The target is salivary cystatin-L from the tick Ixodes scapularis: TGVFGGYSERANHQANPEFLNLAHYATSTWSAQQPGKTHFDTVAEVVKVETQVVAGTNYRLTLKVAESTCELTSTYNKDTCLPKADAAHRTCTTVVFENLQGDKSVSPFECEAA

The starting binder is an antibody Fv: VH: EVQLVQSGAEVKKPGESLKISCKGSGYRFANYFIGWVRQMPGKGLEWMGIIFPKFGDTRYSPSFQGQVTISADKSISTAYLQWSSLKASDTAMYYCARTMSTSRKNVYIDYWGQGTLVTVSS VL: QSVLTQPPSVSGAPGQRVTISCTGSSSNIGGGASVHWYQQLPGTAPKLLIYGNNQRASGVPDRFSGSKSGTSASLAITGLQSEDEADYYCQSLDLSTDLLVFGGGTKLTVL

This is the structural model for those sequences.
């Protein structure tokens, strides 16, 4: 196993609030771009975080997501945009690339069927 | 402007501890590897090890594993090289090195610190 | 003993061309790891000269060039000038350990 290249799983990822912030960023950003959506999706759980450093950092996130109470016409806030009480939870994987300047891009979410 | 500024020269006796620093500026410090390179008097460059400050992951050359500690405090954009008990053979110039990895096979140093001279003598 | 082999010294007259060799093995250069070059002027820190085998770092004149073939690499300096007098180090990666490896350095003297 090398330092350069390849994904490494982040042990104890729950202890790092930056991963939760990243998950909310990815989920709200991607969901806001999907046709037919009226509300942001939100993060119910960060299941796994993997990282790969290649002139920037790929974050491969495994998340449980659900539709939130926040309409797309509002500003997303991870602390107030909670899962709707009856929303189905789905397990999804995405990759967020953070370049060397700190700019982030979110790959398409790939979710398991409900 | 990217800069790596190292702490000043040190004169120490065998058995003493030491922590030298490397402060990065002009870039997003946590996003780049920082390595350390030793140059003994009149000798070439030796790779000591590396840290990725964002996650704290380290990798040491076998000759230096257990002999030094590499660490970083990303909140102040600073990497450190530390000895718990110096030896006379630790007398050398020490450079910090911003290390780029664009692929598994393309790894190089794009910026060097100015060096910290460490002299260990009784 | 350095992992990559360089001649201990080379010399040339102003205006001439010199080359500095860097020889590795299948575990580094021969396995496809890139070669990079650093210039260390007397009393100063090294600086990046060539990266990715043949790419010049910012501000490096085009009379410096690099190449790689098989298990070896070469730095060429044309139009040699007195300010080129320095130590030159090649560097690659050991692909089995992910450790950076250096050549032993070459002292260039301008006669």

The site includes the target's N-terminal Val3 and Phe4, a hairpin carrying Val53 and Ala55, and a second hairpin from Glu98 to Gly102. Target Arg10, Glu18, Phe19 and Tyr59 form one flank. Numbering is sequential along each chain, with binder residues marked heavy or light. All structures and binding outcomes here are computed, and none is measured.

The short version for heavy Arg28Tyr + Ser101Val: better predicted binding. Heavy Tyr28 gives up arginine's backbone hydrogen bond but still rests against target Gly102 and Gln101. Heavy Val101 keeps serine's contact with target Phe4 and its backbone bond to Ala55, and a nonpolar side chain plausibly suits that ring better. Neither substitution can be credited alone, and both carry forward.

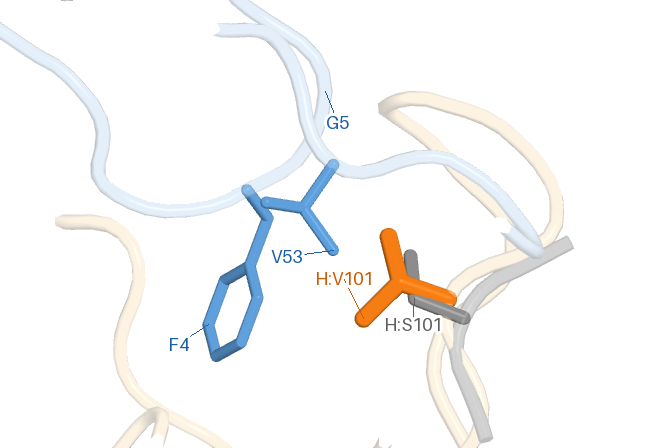
Heavy Ser101Val near target Phe4, Gly5 and Val53, with the old side chain gray, the new one orange and target residues blue. Dashes in these pictures mark polar contacts in a single prediction; only those that persist from model to model count as bonds in the text.

With heavy Asn31Val + Lys54Arg, the modelled complex seems more loosely bound. Heavy Val31 touches target Glu98 and Leu100 but loses asparagine's hydrogen bond to the Leu100 backbone. Heavy Arg54 keeps the salt bridge to target Glu98 and adds one to Glu18, yet approaches the positive Lys104. Repulsion may offset the gain, and the mutant is dropped.

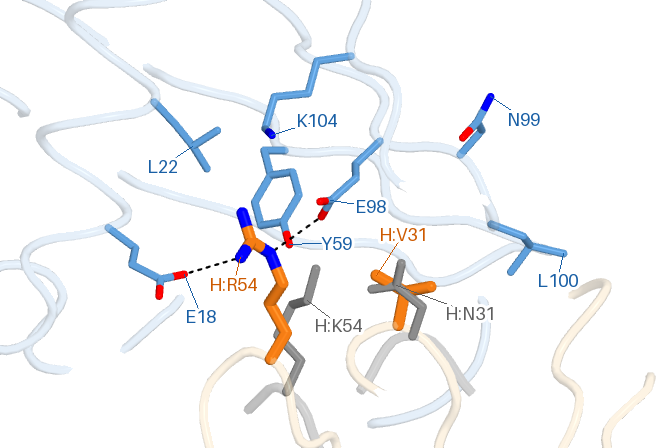
Heavy Asn31Val + Lys54Arg with target Glu18, Glu98, Leu100 and Lys104.

The heavy Phe55Asn + light Asp98Val mutant is expected to bind far more weakly than the best design so far. Heavy Phe55 ordinarily lies against target Arg10, Phe19, Thr51, Thr57 and Tyr59, while light Asp98 hydrogen-bonds to the target's Val3 backbone. The mutant cannot be placed reliably on the target, so its contacts are unknown, and it is discarded.

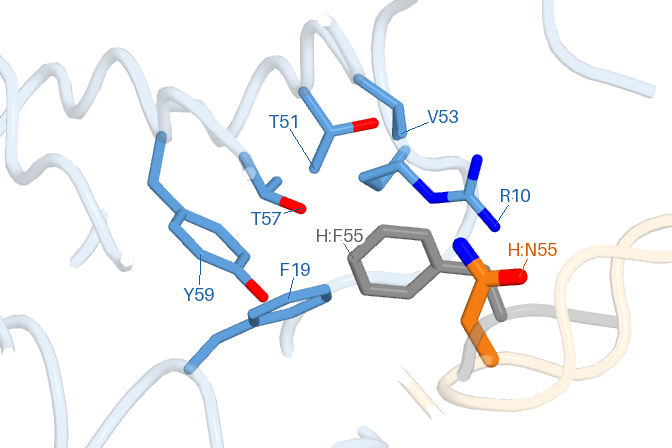
Heavy Phe55Asn with target Arg10, Phe19, Thr51, Thr57 and Tyr59.

With heavy Val101Trp + Thr102Val in place, the binder is predicted to underperform the best design so far. Heavy Trp101 reaches target Gly5 as well as Phe4, but heavy Val107 and light Leu93 lose Phe4, suggesting that the bulky indole disturbs the pocket around it. Heavy position 102 only grazes the target either way. Neither substitution stays.

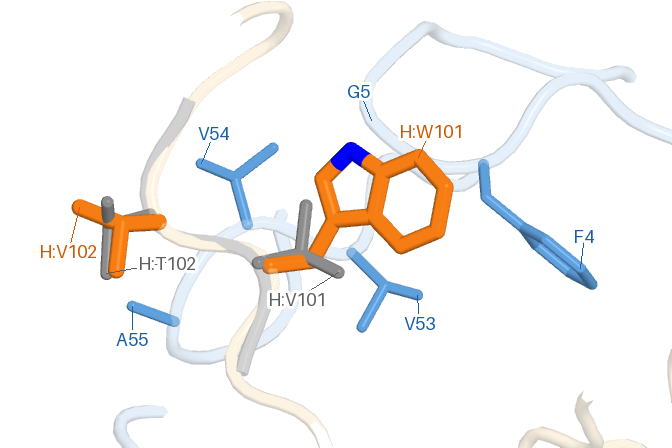
Heavy Val101Trp + Thr102Val with target Phe4, Gly5, Val54 and Ala55.

The short version for heavy Thr102Gly + Arg104Ile: much worse predicted binding. Both original residues only brush the target, and heavy Ile104 actually gains packing against target Phe4 and Gly5. Other contacts come and go without explaining so large a drop. Glycine's flexibility or the lost charge might unsettle the heavy CDR3 loop. The pair is dropped.

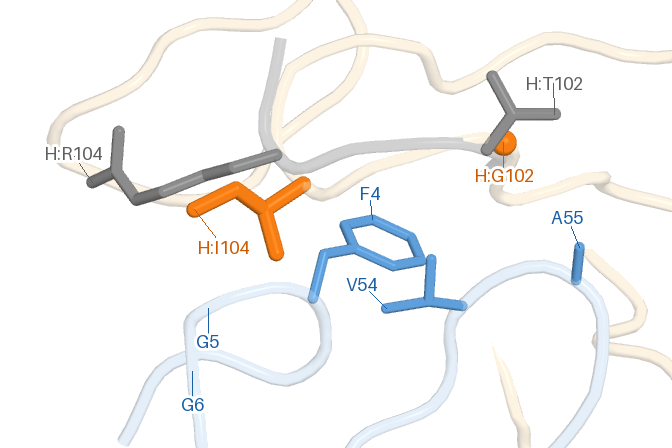
Heavy Thr102Gly + Arg104Ile with target Phe4, Gly5, Val54 and Ala55.

With heavy Val101Pro + light Asp98Glu, the computed complex seems more loosely bound. Heavy Pro101 preserves valine's contacts, and light Glu98 adds a hydrogen bond to the target's Phe4 backbone. However, light Leu93 and light Leu100 both lose touch with Phe4, so poorer burial of that ring may outweigh the new bond. The mutant is set aside.

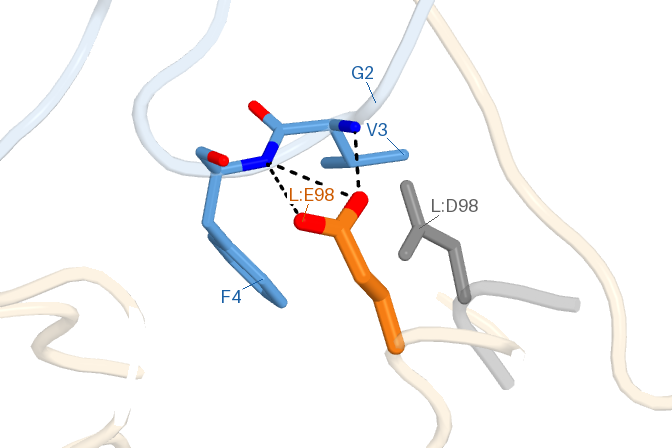
Light Asp98Glu beside target Gly2, Val3 and Phe4.

The heavy Ile50Val + light Asp98Lys mutant is expected to bind on par with the best design so far. Both new side chains still meet target Phe4. Light Lys98 loses aspartate's bond to the target's Val3 backbone, while new hydrogen bonds from heavy Lys54 and Arg59 may compensate. A negative charge at light 98 thus seems dispensable, though the pair is not adopted.

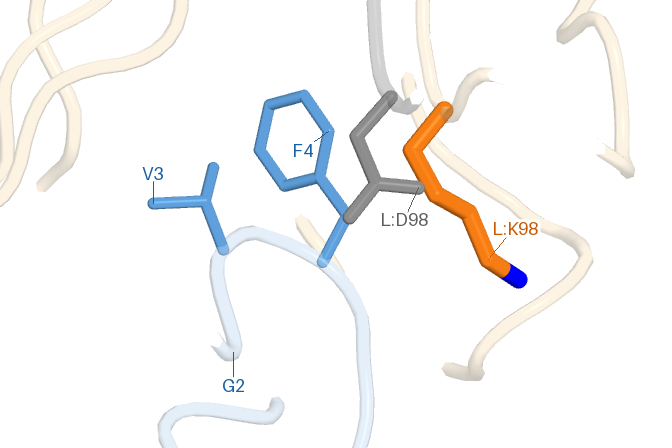
Light Asp98Lys beside target Gly2, Val3 and Phe4.

With heavy Tyr32Phe + Ser103Asp in place, the binder is predicted to fall short of the best design so far. Heavy Phe32 still meets target Leu100, and heavy position 103 still only skims Val54. Nearby, heavy Tyr28 loses target Gly102 and heavy Asn31 loses its packing against Leu100. The substituted residues' own contacts offer no explanation, and neither is kept.

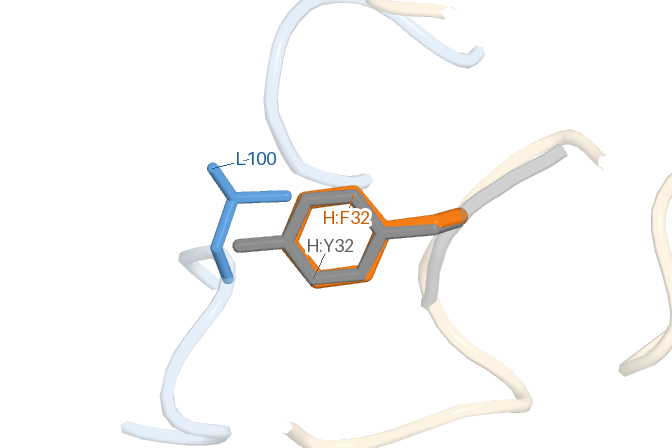
Heavy Tyr32Phe beside target Leu100.

The short version for heavy Asn31Leu + Tyr108Trp: better predicted binding. Heavy Leu31 exchanges asparagine's backbone hydrogen bond for packing that spans target Glu98 as well as Leu100. Leucine may suit the hydrocarbon parts of those residues, although valine reaches both in a mutant that fares worse. Heavy position 108 has no lasting target contact before or after, but could act through loop shape. Both substitutions carry forward.

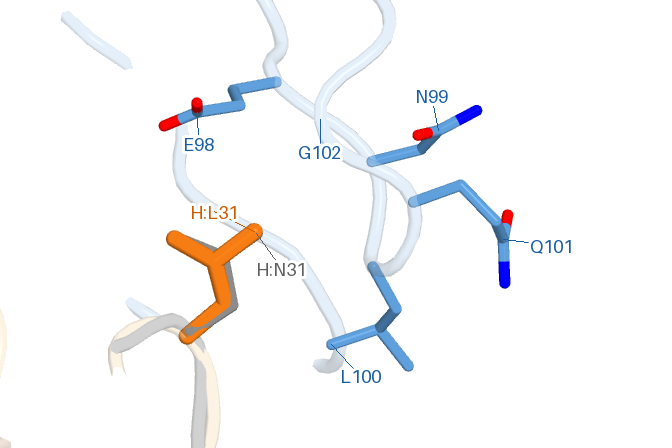
Heavy Asn31Leu beside the target stretch from Glu98 to Gly102.

With heavy Tyr28Arg + light Asp98Glu, the modelled complex seems more loosely bound. Heavy Arg28 gains a salt bridge to target Glu98 and a bond to the Gln101 backbone, but leaves Gly102, while heavy Leu31 loses target Glu98. Light Glu98 trades packing against target Gly2 for a hydrogen bond to Thr1. The added polar contacts apparently fail to repay the lost packing, and the mutant is dropped.

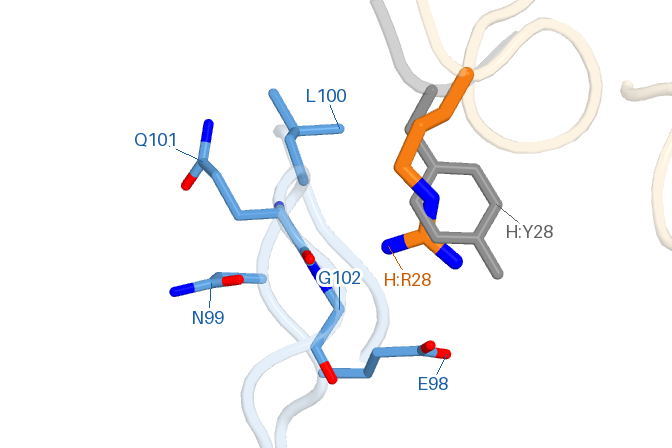
Heavy Tyr28Arg with target Glu98, Gln101 and Gly102.

The heavy Phe55Gln + Arg59Trp mutant is expected to bind about as well as the best design so far. Heavy Gln55 retains target Arg10 but gives up Phe19, Thr51 and Tyr59. Heavy Trp59 keeps target Val3 and adds Gly2. The effects may cancel, or the phenyl ring may matter less than its contacts suggest. The design stays unchanged.

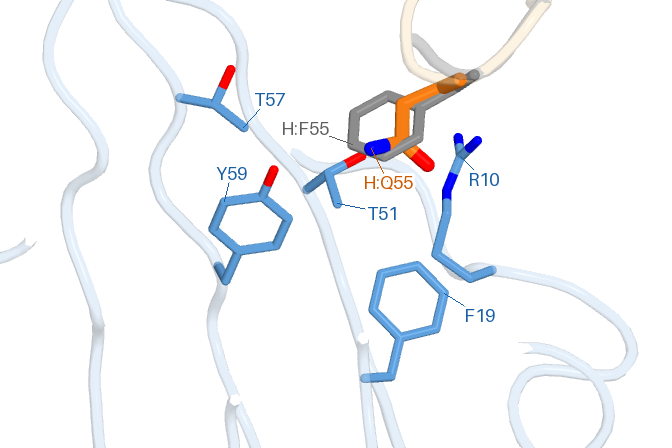
Heavy Phe55Gln with target Arg10, Phe19, Thr51 and Tyr59.

With heavy Phe33Ile + Ile50Tyr in place, the binder is predicted to underperform the best design so far. Heavy Phe33 spans target Val3, Phe4 and Val53, whereas isoleucine reaches only Phe4. Heavy Tyr50 keeps target Phe4 and adds packing and a backbone hydrogen bond at Val3. That may not replace a ring linking two parts of the site. Neither substitution stays.

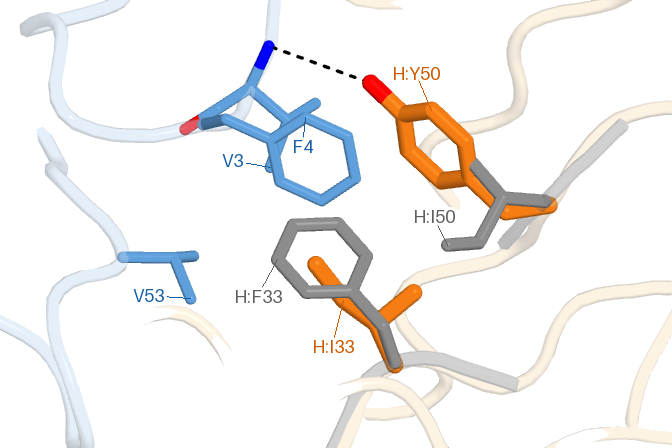
Heavy Phe33Ile + Ile50Tyr with target Val3, Phe4 and Val53.

The short version for heavy Leu31Asn + Val101Ala: worse predicted binding. Heavy Asn31 recovers its bond to the target's Leu100 backbone but loses Glu98, and heavy Tyr28 slips off target Gln101. Heavy Ala101 keeps valine's contacts with a smaller side chain. Reduced nonpolar surface at either position could be responsible, and the mutant is set aside.

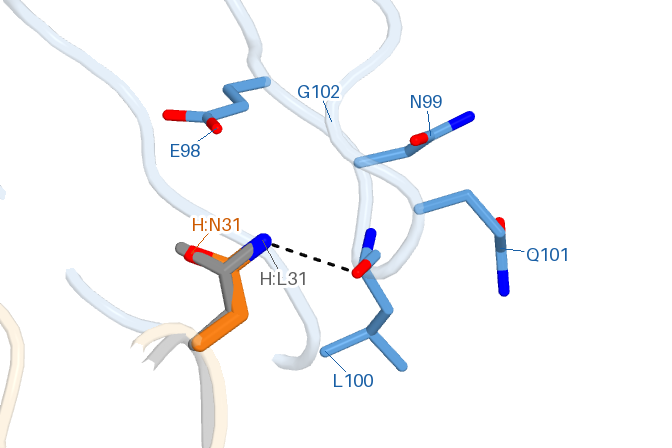
Heavy Leu31Asn with target Glu98, Leu100 and Gln101.

With heavy Tyr32Trp + light Leu93Met, the computed complex seems more tightly bound. The partners are unchanged: heavy Trp32 meets target Leu100, and light Met93 meets target Phe4. A broader ring and a more flexible chain may fit them more closely, though their contributions cannot be separated. Elsewhere, heavy Met100 gains target Ala55 and heavy Phe33 loses Phe4. Both substitutions are kept.

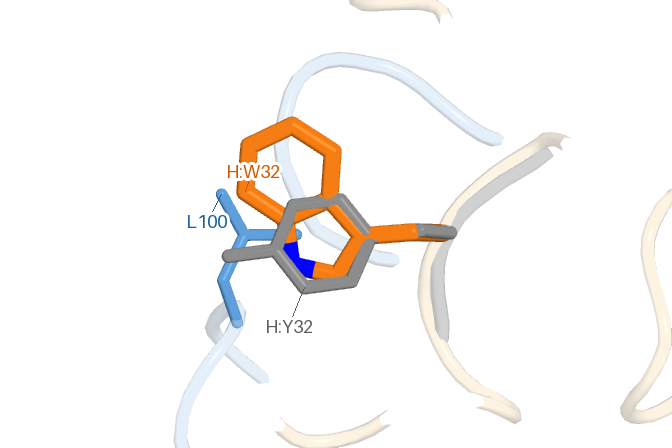
Heavy Tyr32Trp beside target Leu100.

The best design overall carries heavy Arg28Tyr + Asn31Leu + Tyr32Trp + Ser101Val + Tyr108Trp with light Leu93Met. Its interface is modelled with confidence, and it is predicted to bind far better than the start: VH: EVQLVQSGAEVKKPGESLKISCKGSGYYFALWFIGWVRQMPGKGLEWMGIIFPKFGDTRYSPSFQGQVTISADKSISTAYLQWSSLKASDTAMYYCARTMVTSRKNVWIDYWGQGTLVTVSS VL: QSVLTQPPSVSGAPGQRVTISCTGSSSNIGGGASVHWYQQLPGTAPKLLIYGNNQRASGVPDRFSGSKSGTSASLAITGLQSEDEADYYCQSMDLSTDLLVFGGGTKLTVL

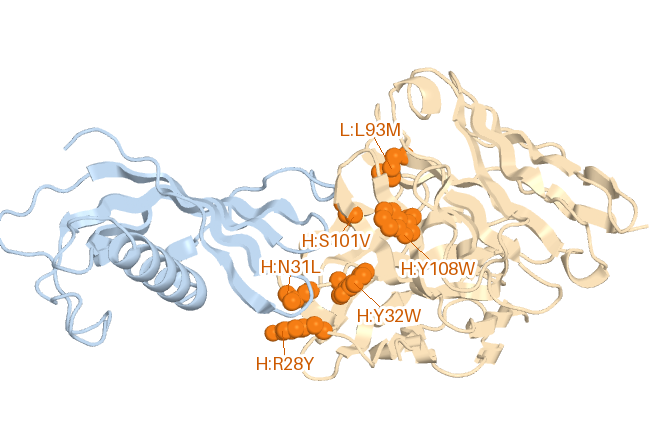
The whole final complex, with the target pale blue, the binder pale orange and side chains that differ from the start as orange spheres.

For this target, the predictions favor well-fitted nonpolar packing around its Phe4 and Leu100. Target Phe4 is surrounded by medium-sized side chains at heavy Ile50, Val101 and Val107 and light Met93, together with heavy Trp47 and Arg104. The target's Leu100 hairpin is best served by tyrosine at heavy 28, leucine at 31 and tryptophan at 32. Aromatic heavy Phe33 and Phe52 cover target Val53, and heavy Phe55 covers the flank, although glutamine is tolerated there alongside heavy Trp59. Polar support comes from heavy Lys54 with target Glu18 and Glu98, heavy Asp57 with target Arg10, and the backbone bond from heavy 101 to target Ala55.

The predictions discourage trading packing for extra hydrogen bonds or salt bridges, placing tryptophan, proline or alanine at heavy 101, and assuming that lightly contacting heavy CDR3 residues are free to change. Because every mutant combines two substitutions, each single-position preference remains an inference.